Changing a nanobody against a truncated hemoglobin

The target is the Group 1 truncated hemoglobin from Shimazuella: MEDESIYDSFGGEKTIAAIVHEFHHLLVTDEKLAHYFQDVNLNHLRIGQMTLLIIYLFGGPNRYHGKNMREIHKGLYISSEAYERAVTHFKKAMKKYNTPIRLMAKVEALLRGVKPHIVMK

The starting nanobody, numbered sequentially along its chain: QVQLVESGGGSVQAGGSLRLSCAASGQTSRLYTLGWFRQAPGKEREGVAALTRFFGTTYYADSVKGRFTVSLDNAKNTVYLQMNSLKPEDTALYYCAAASRFGSPDRPFGDYNYWGQGTQVTVSA

This is the structural model for those sequences.
Amino acid sequence: MEDESIYDSFGGEKTIAAIVHEFHHLLVTDEKLAHYFQDVNLNHLRIGQMTLLIIYLFGGPNRYHGKNMREIHKGLYISSEAYERAVTHFKKAMKKYNTPIRLMAKVEALLRGVKPHIVMK
Amino acid sequence: QVQLVESGGGSVQAGGSLRLSCAASGQTSRLYTLGWFRQAPGKEREGVAALTRFFGTTYYADSVKGRFTVSLDNAKNTVYLQMNSLKPEDTALYYCAAASRFGSPDRPFGDYNYWGQGTQVTVSA
Repeated sequence: MEDESIYDSFGGEKTIAAIVHEFHHLLVTDEKLAHYFQDVNLNHLRIGQMTLLIIYLFGGPNRYHGKNMREIHKGLYISSEAYERAVTHFKKAMKKYNTPIRLMAKVEALLRGVKPHIVMK
Repeated sequence: QVQLVESGGGSVQAGGSLRLSCAASGQTSRLYTLGWFRQAPGKEREGVAALTRFFGTTYYADSVKGRFTVSLDNAKNTVYLQMNSLKPEDTALYYCAAASRFGSPDRPFGDYNYWGQGTQVTVSA
């Protein structure tokens, strides 16, 4: 349906949570990105918060109560290259969970719209 | 489908204040940018203030910076425009608008999909 959110296209939160868990794994094991995730004791909390934030971004229920995306990324000086690596990892995570190509394209377009708001100029 | 309904317009003397409200209803979960536009008689519609829902980033036309504040109440799906230090030049029909995509920081008033009917603001000398 033309009014269907990305969240609804995934059929709810279960698959999204699995994708985000894999996405986090790919991020923390990427040598170019690992320095953003140095405190391994926060991994479980970070995965949970990231899942809630992604669900909200995808048009699902807003159960996220942490810092907004701008505040989370403030002071990290994320480069365009680092952001593009993250998008690639998200695509790999979606592929692992057999996400249809059309839905992957919608998610990628959304993540491209996010880029100007968090990447350092 | 999305519906936007403005309220809070009226008449005020220069130096006064008004707060506009815009209640959004329908499939609002995909609205990523919300904004206020205005159109004075005989002039083109112009962007006034915008807010990104997810980032909280705000943008303002130079003519209203420091005087107007845009804000969002997510629980009520309502965007507000607080207008202080009003001038006769602010007289216009004010429209609420929303986009189903993130706005660009370089063009924060482009590509809005949904529009309200407008609420009149009149500022007398």

Every structure and outcome here is a prediction, and none comes from a binding experiment.

What happens when nanobody Gln27, in CDR1, is changed to Tyr? The mutant ranks about level with the starting design, which remains the current lead. Gln27 only grazes target Asp3, whereas the larger tyrosine rests against both Asp3 and Glu4. The added contact with this loop brings no clear benefit.

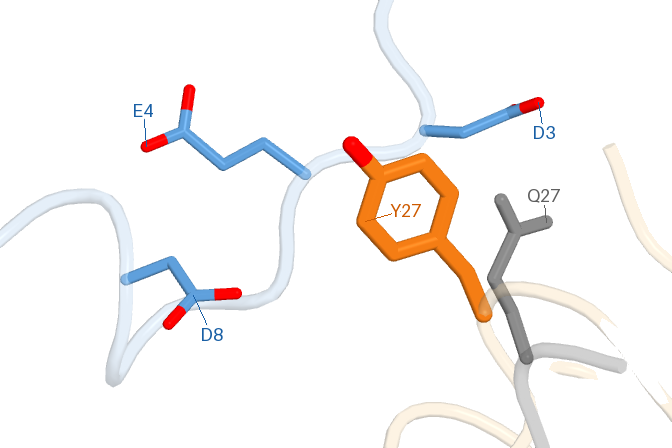
Gln27 to Tyr near target Asp3, Glu4 and Asp8, with the old side chain gray, the new one orange and target residues blue. Throughout, dashed lines are the polar contacts of just the one model drawn; the text follows the consensus of the predictions, so the two can differ.

What about Arg30 to Tyr in CDR1, together with Phe54 to Arg in CDR2? This mutant scores far below the current lead. Arg30 lies against target Asp3 and Ser5 and hydrogen-bonds to the Glu2 backbone, while Phe54 sits on target Tyr56 and Leu57. Neither replacement can be placed reliably. A charge may suit Phe54's hydrophobic patch poorly, but either change could be responsible.

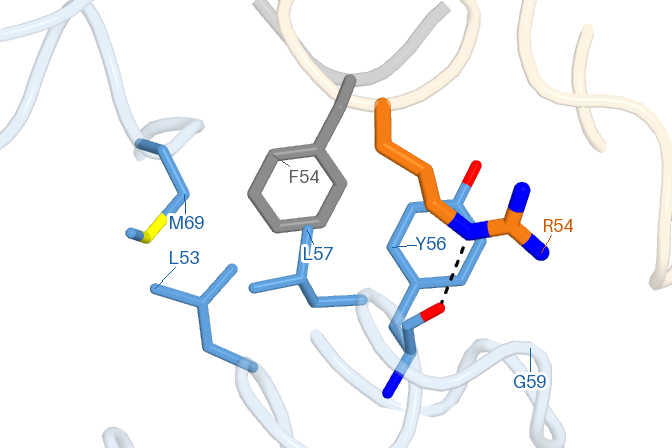
Phe54 to Arg, with target Tyr56, Leu57 and Met69.

How does Tyr32 to Pro, in CDR1, fare? The modelled interaction gets much weaker. Tyr32 hydrogen-bonds to the backbone of target Leu57 and leans on Leu110; the proline's position is uncertain. Proline lacks both the aromatic ring and the hydroxyl, and it restricts the backbone, so lost contacts and an altered loop are both plausible causes.

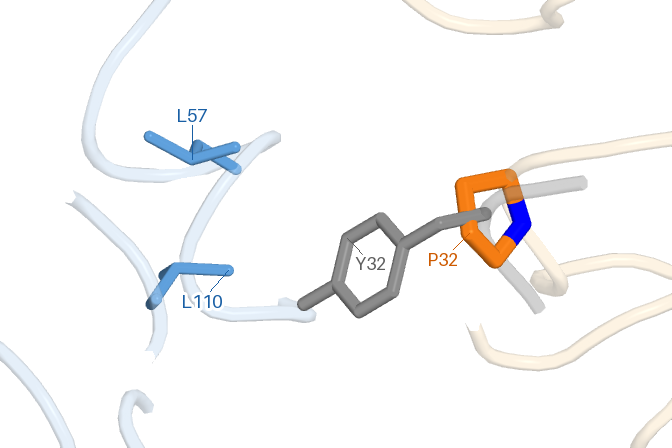
Tyr32 to Pro, with target Leu57 and Leu110.

What follows from Arg101 to Ile and Phe102 to Leu in CDR3? The pair is inferior by the score and is dropped. Arg101 has no lasting contact with the target, but Phe102 nestles among target Leu57, Leu110, Gly113 and Val114. That makes loss of the ring the likelier cause, though the changes come together and neither new residue has a dependable placement.

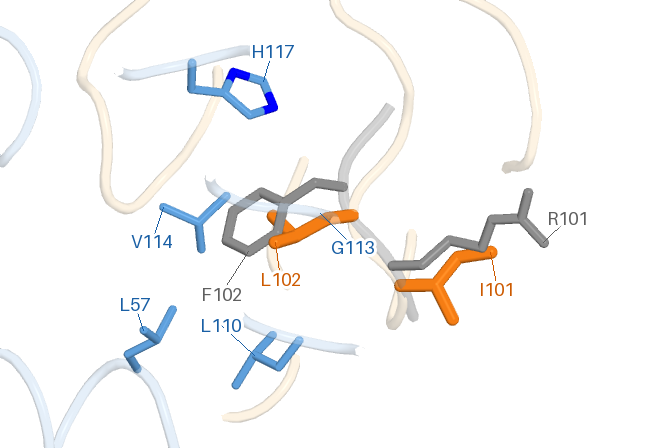
Arg101 to Ile and Phe102 to Leu, with target Leu57, Leu110, Gly113 and Val114.

And Gly56 to Glu in CDR2, combined with Gly103 to Thr in CDR3? The mutant ranks far higher and becomes the current lead, carrying both changes forward. Nanobody Glu56 reaches target Asn68, where glycine had no steady partner. Thr103 keeps the backbone hydrogen bond that Gly103 made to target His117. The new contact may help, and replacing flexible glycines may steady the loops, but neither change can be credited alone.

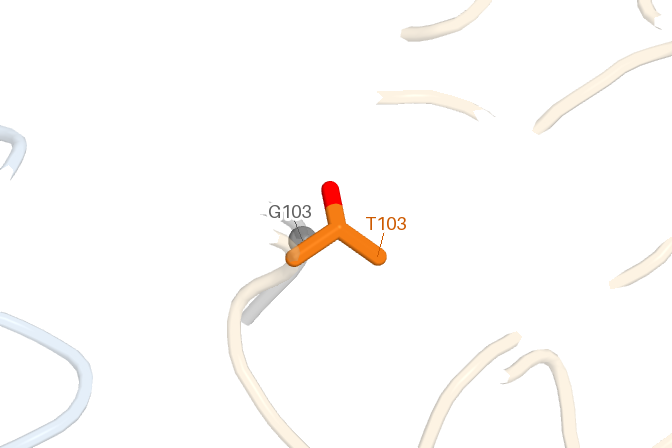
Gly103 to Thr, with no target residue near enough to be drawn.

What do Tyr32 to Trp in CDR1 and Pro105 to Tyr in CDR3 do? They are predicted to diminish binding sharply. In the current lead, Tyr32 engages target Leu57 and Leu110, and Pro105 fits against target Pro116 and His117. The model cannot settle where either new residue goes. Both are bulkier, so crowding at one site or both is a reasonable guess.

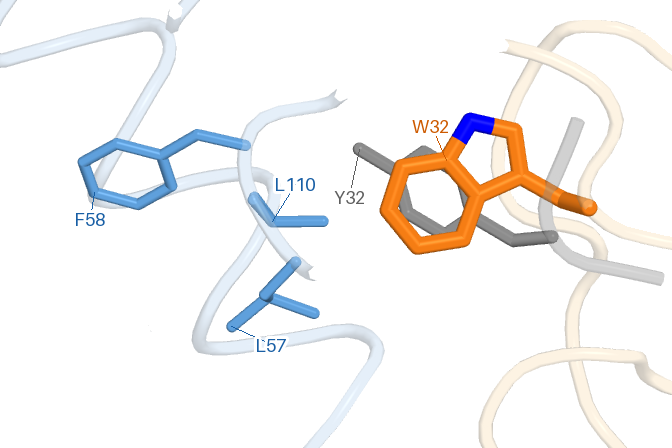
Tyr32 to Trp, with target Leu57, Phe58 and Leu110.

Does Asn113 to Asp, in the nanobody's CDR3, make a difference? It scores above the current lead and is kept. Neither residue holds a steady contact with the target, so the contacts do not explain the gain. The added negative charge might act indirectly, through loop shape or longer-range electrostatics.

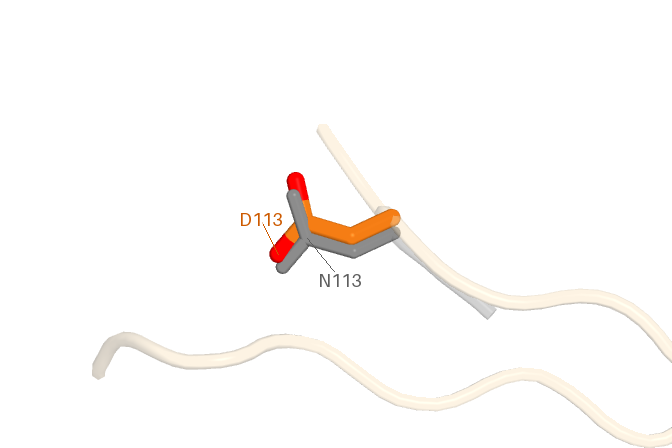
Asn113 to Asp, with no target residue close enough to show.

How about Phe55 to Trp in CDR2, with Pro105 to Leu in CDR3? The mutant ranks far lower. Trp55 keeps the phenylalanine's target neighbors, Met69, Arg70, Val114, His117 and Ile118, but trades a backbone hydrogen bond to Arg70 for a bond to the His117 backbone. Leu105 still meets target Pro116 but loses His117. Nanobody Phe54 also loses its backbone pairing with target Met69, and Arg30 shifts its contacts. The larger side chains may be nudging the loops out of register.

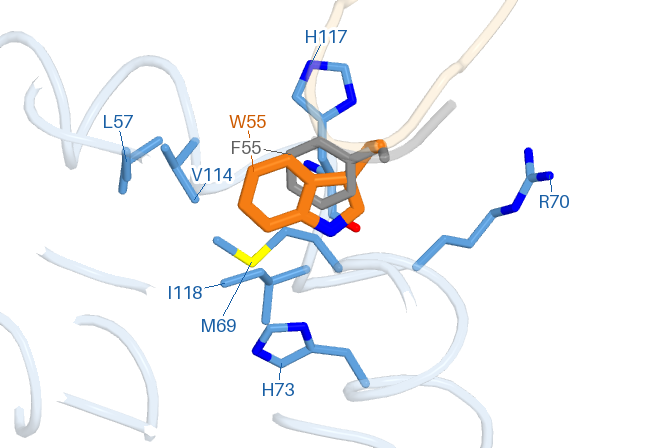
Phe55 to Trp, with target Met69, Arg70, Val114, His117 and Ile118.

What is the effect of Arg30 to Lys in CDR1? The modelled interaction becomes far weaker. In the current lead, Arg30 hydrogen-bonds to the backbone of target Asp3 and lies along Asp3 and Ser5. Lysine replaces these contacts with a salt bridge to Asp3, while nanobody Thr103 and Pro105 both lose their hold on target His117. Keeping the positive charge is apparently not enough.

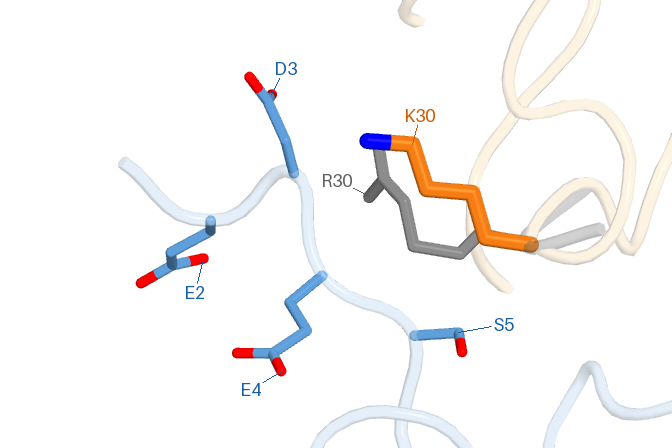
Arg30 to Lys, with target Glu2, Asp3, Glu4 and Ser5.

What if Phe102 to Leu is made by itself in CDR3? It is greatly inferior by the score. The ring spans target Leu57, Leu110, Gly113, Val114 and His117, of which leucine reaches only Val114. A new salt bridge from nanobody Arg30 to target Asp3 does not compensate. Since leucine is also hydrophobic, this helical surface seems to favor the ring's breadth and shape.

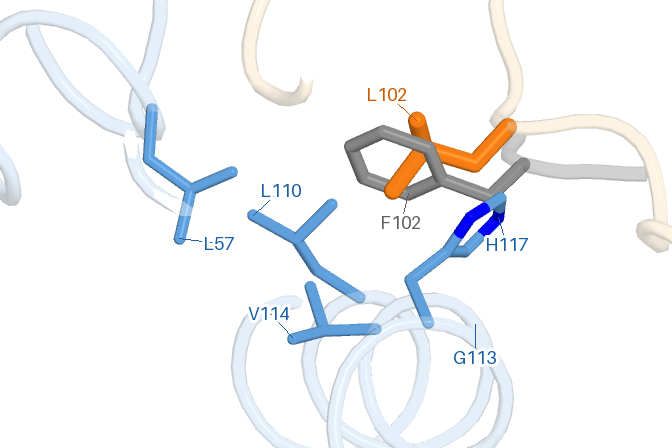
Phe102 to Leu, with target Leu57, Leu110, Gly113, Val114 and His117.

Where does Tyr59 to Leu, in CDR2, rank? Far below the current lead. Tyr59 only brushes target His117, and leucine makes no steady contact, while nanobody Thr52 gains contact with that histidine. These small differences hardly explain so large a drop; the tyrosine may help support the nanobody's own loops.

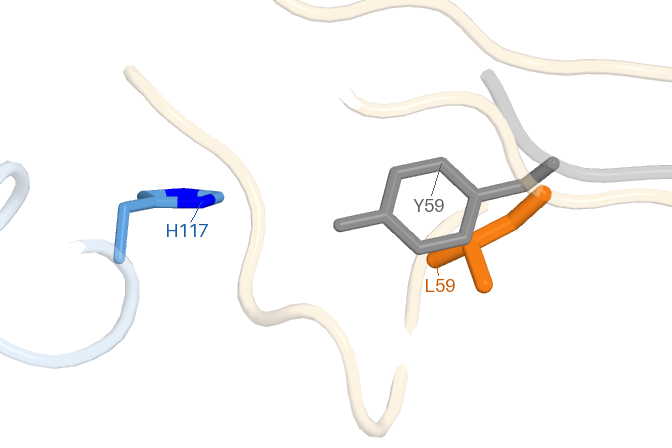
Tyr59 to Leu, with target His117.

What comes of Ser29 to Gly in CDR1 plus Pro105 to Ser in CDR3? The pair is predicted to diminish binding greatly. Ser29 rests on target Gly59, which glycine scarcely reaches, and Ser105 gives up the proline's contacts with target Pro116 and His117. Nanobody Glu56 also leaves target Asn68, and new hydrogen bonds to target Glu2 and Asp3 do not offset the losses. Both changes add flexibility, which may loosen the fit.

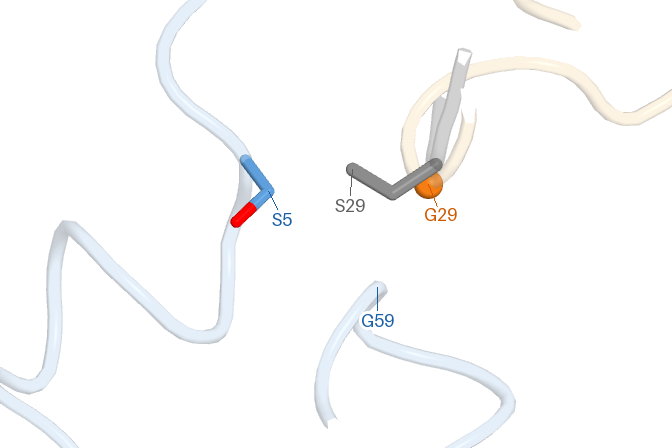
Ser29 to Gly, with target Ser5 and Gly59.

How do Gln27 to Arg and Arg30 to Asn perform together in CDR1? They score about the same as the current lead and are not kept. Arg27 moves closer to target Asp3 than glutamine does and takes over the hydrogen bond to its backbone, while Asn30 preserves the contact with Ser5. The two appear to share the work Arg30 did.

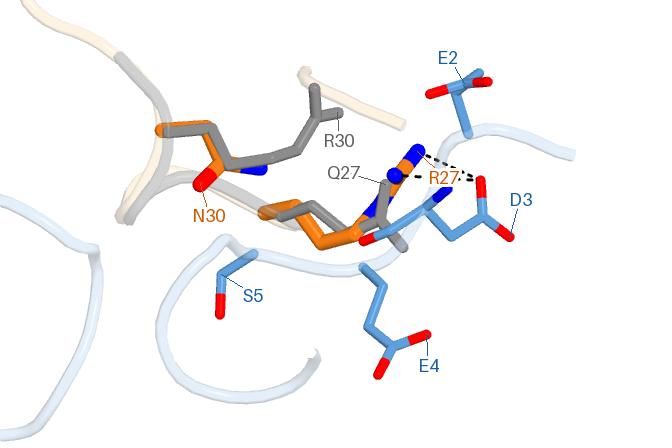
Gln27 to Arg and Arg30 to Asn, with target Glu2, Asp3, Glu4 and Ser5.

What happens with Phe55 to Tyr and Glu56 to His in CDR2? The mutant scores far below the current lead. Tyr55 keeps the same neighbors but loses the backbone hydrogen bond to target Arg70. His56 leaves target Asn68 and only skims Arg70. Nanobody Thr57 gains a hydrogen bond to target His117, but Pro105 loses that histidine and Phe54 its backbone bond to target Met69. Either the added hydroxyl or the loss of glutamate could unsettle the loop.

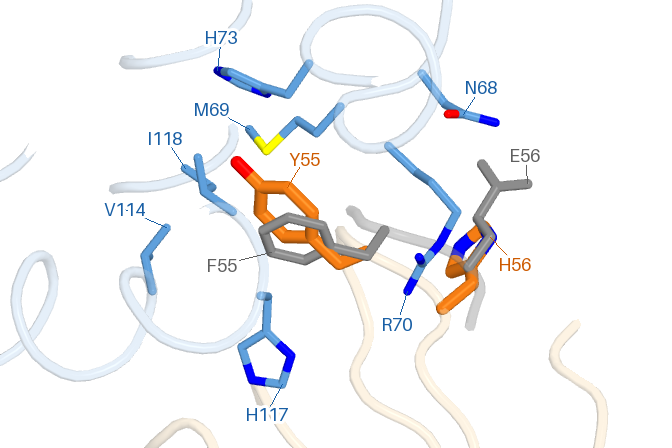
Phe55 to Tyr and Glu56 to His, with target Asn68, Met69, Arg70 and His117.

What about Arg30 to Asn in CDR1, with Thr52 to Val in CDR2? The modelled interaction gets stronger, and both changes are kept. Asn30 retains the hydrogen bond to the target Asp3 backbone and the contact with Ser5. Val52 settles against target His117, which threonine hardly reached. Nanobody Gln1 gains a backbone hydrogen bond to target Asp3, while Phe102 loses touch with His117. A methyl in place of a hydroxyl may suit the histidine ring, though Val52 is never tested alone.

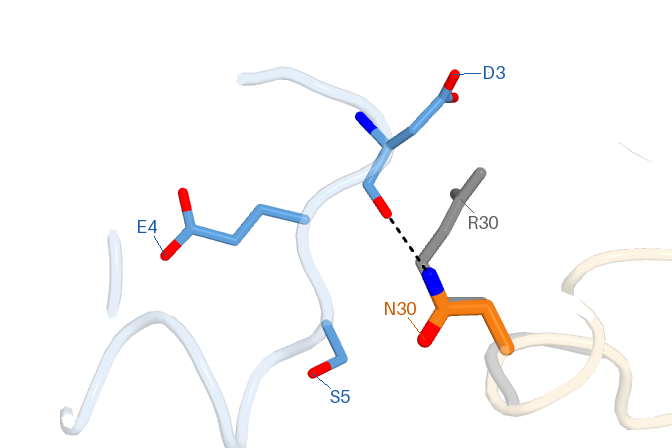
Arg30 to Asn, with target Asp3, Glu4 and Ser5.

Which design is best overall? It carries Arg30 to Asn, Thr52 to Val, Gly56 to Glu, Gly103 to Thr and Asn113 to Asp, ranks far above the start, and has a confidently predicted interface: QVQLVESGGGSVQAGGSLRLSCAASGQTSNLYTLGWFRQAPGKEREGVAALVRFFETTYYADSVKGRFTVSLDNAKNTVYLQMNSLKPEDTALYYCAAASRFTSPDRPFGDYDYWGQGTQVTVSA

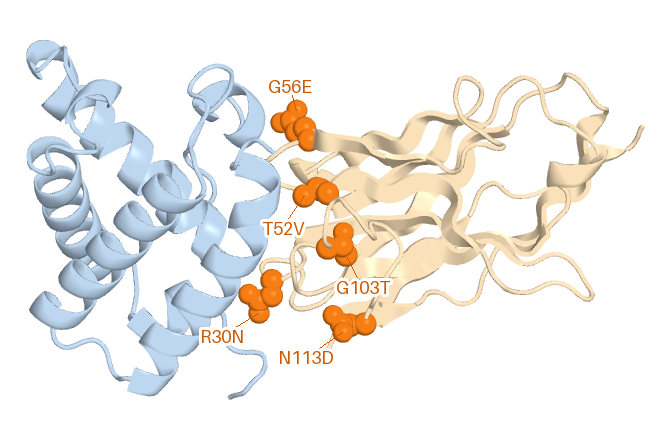
The final complex, with the target pale blue, the nanobody pale orange and the changed side chains as orange spheres.

What does this target want from a binder? The predictions favor an aromatic core on its helices: nanobody Tyr32 and Phe102 at target Leu57 and Leu110, Phe54 at Tyr56, Leu57 and Met69, and Phe55 among Met69, Val114 and Ile118. Around target His117 they favor compact Val52 and Pro105 and a backbone hydrogen bond from Thr103. At the edges they favor polar groups, with Glu56 at target Asn68 and a residue 30 that reaches Ser5 and the nearby target backbone. Nanobody Tyr59 and Asp113 are preferred despite little or no contact.

The predictions disfavor Lys30, Pro32, Leu59 and Leu102 in the nanobody, each tested alone. Every mutant replacing Phe54, Phe55 or Pro105 also ranks far lower, though always with a second change. A new hydrogen bond or salt bridge is a poor trade in these models when the core contacts slip.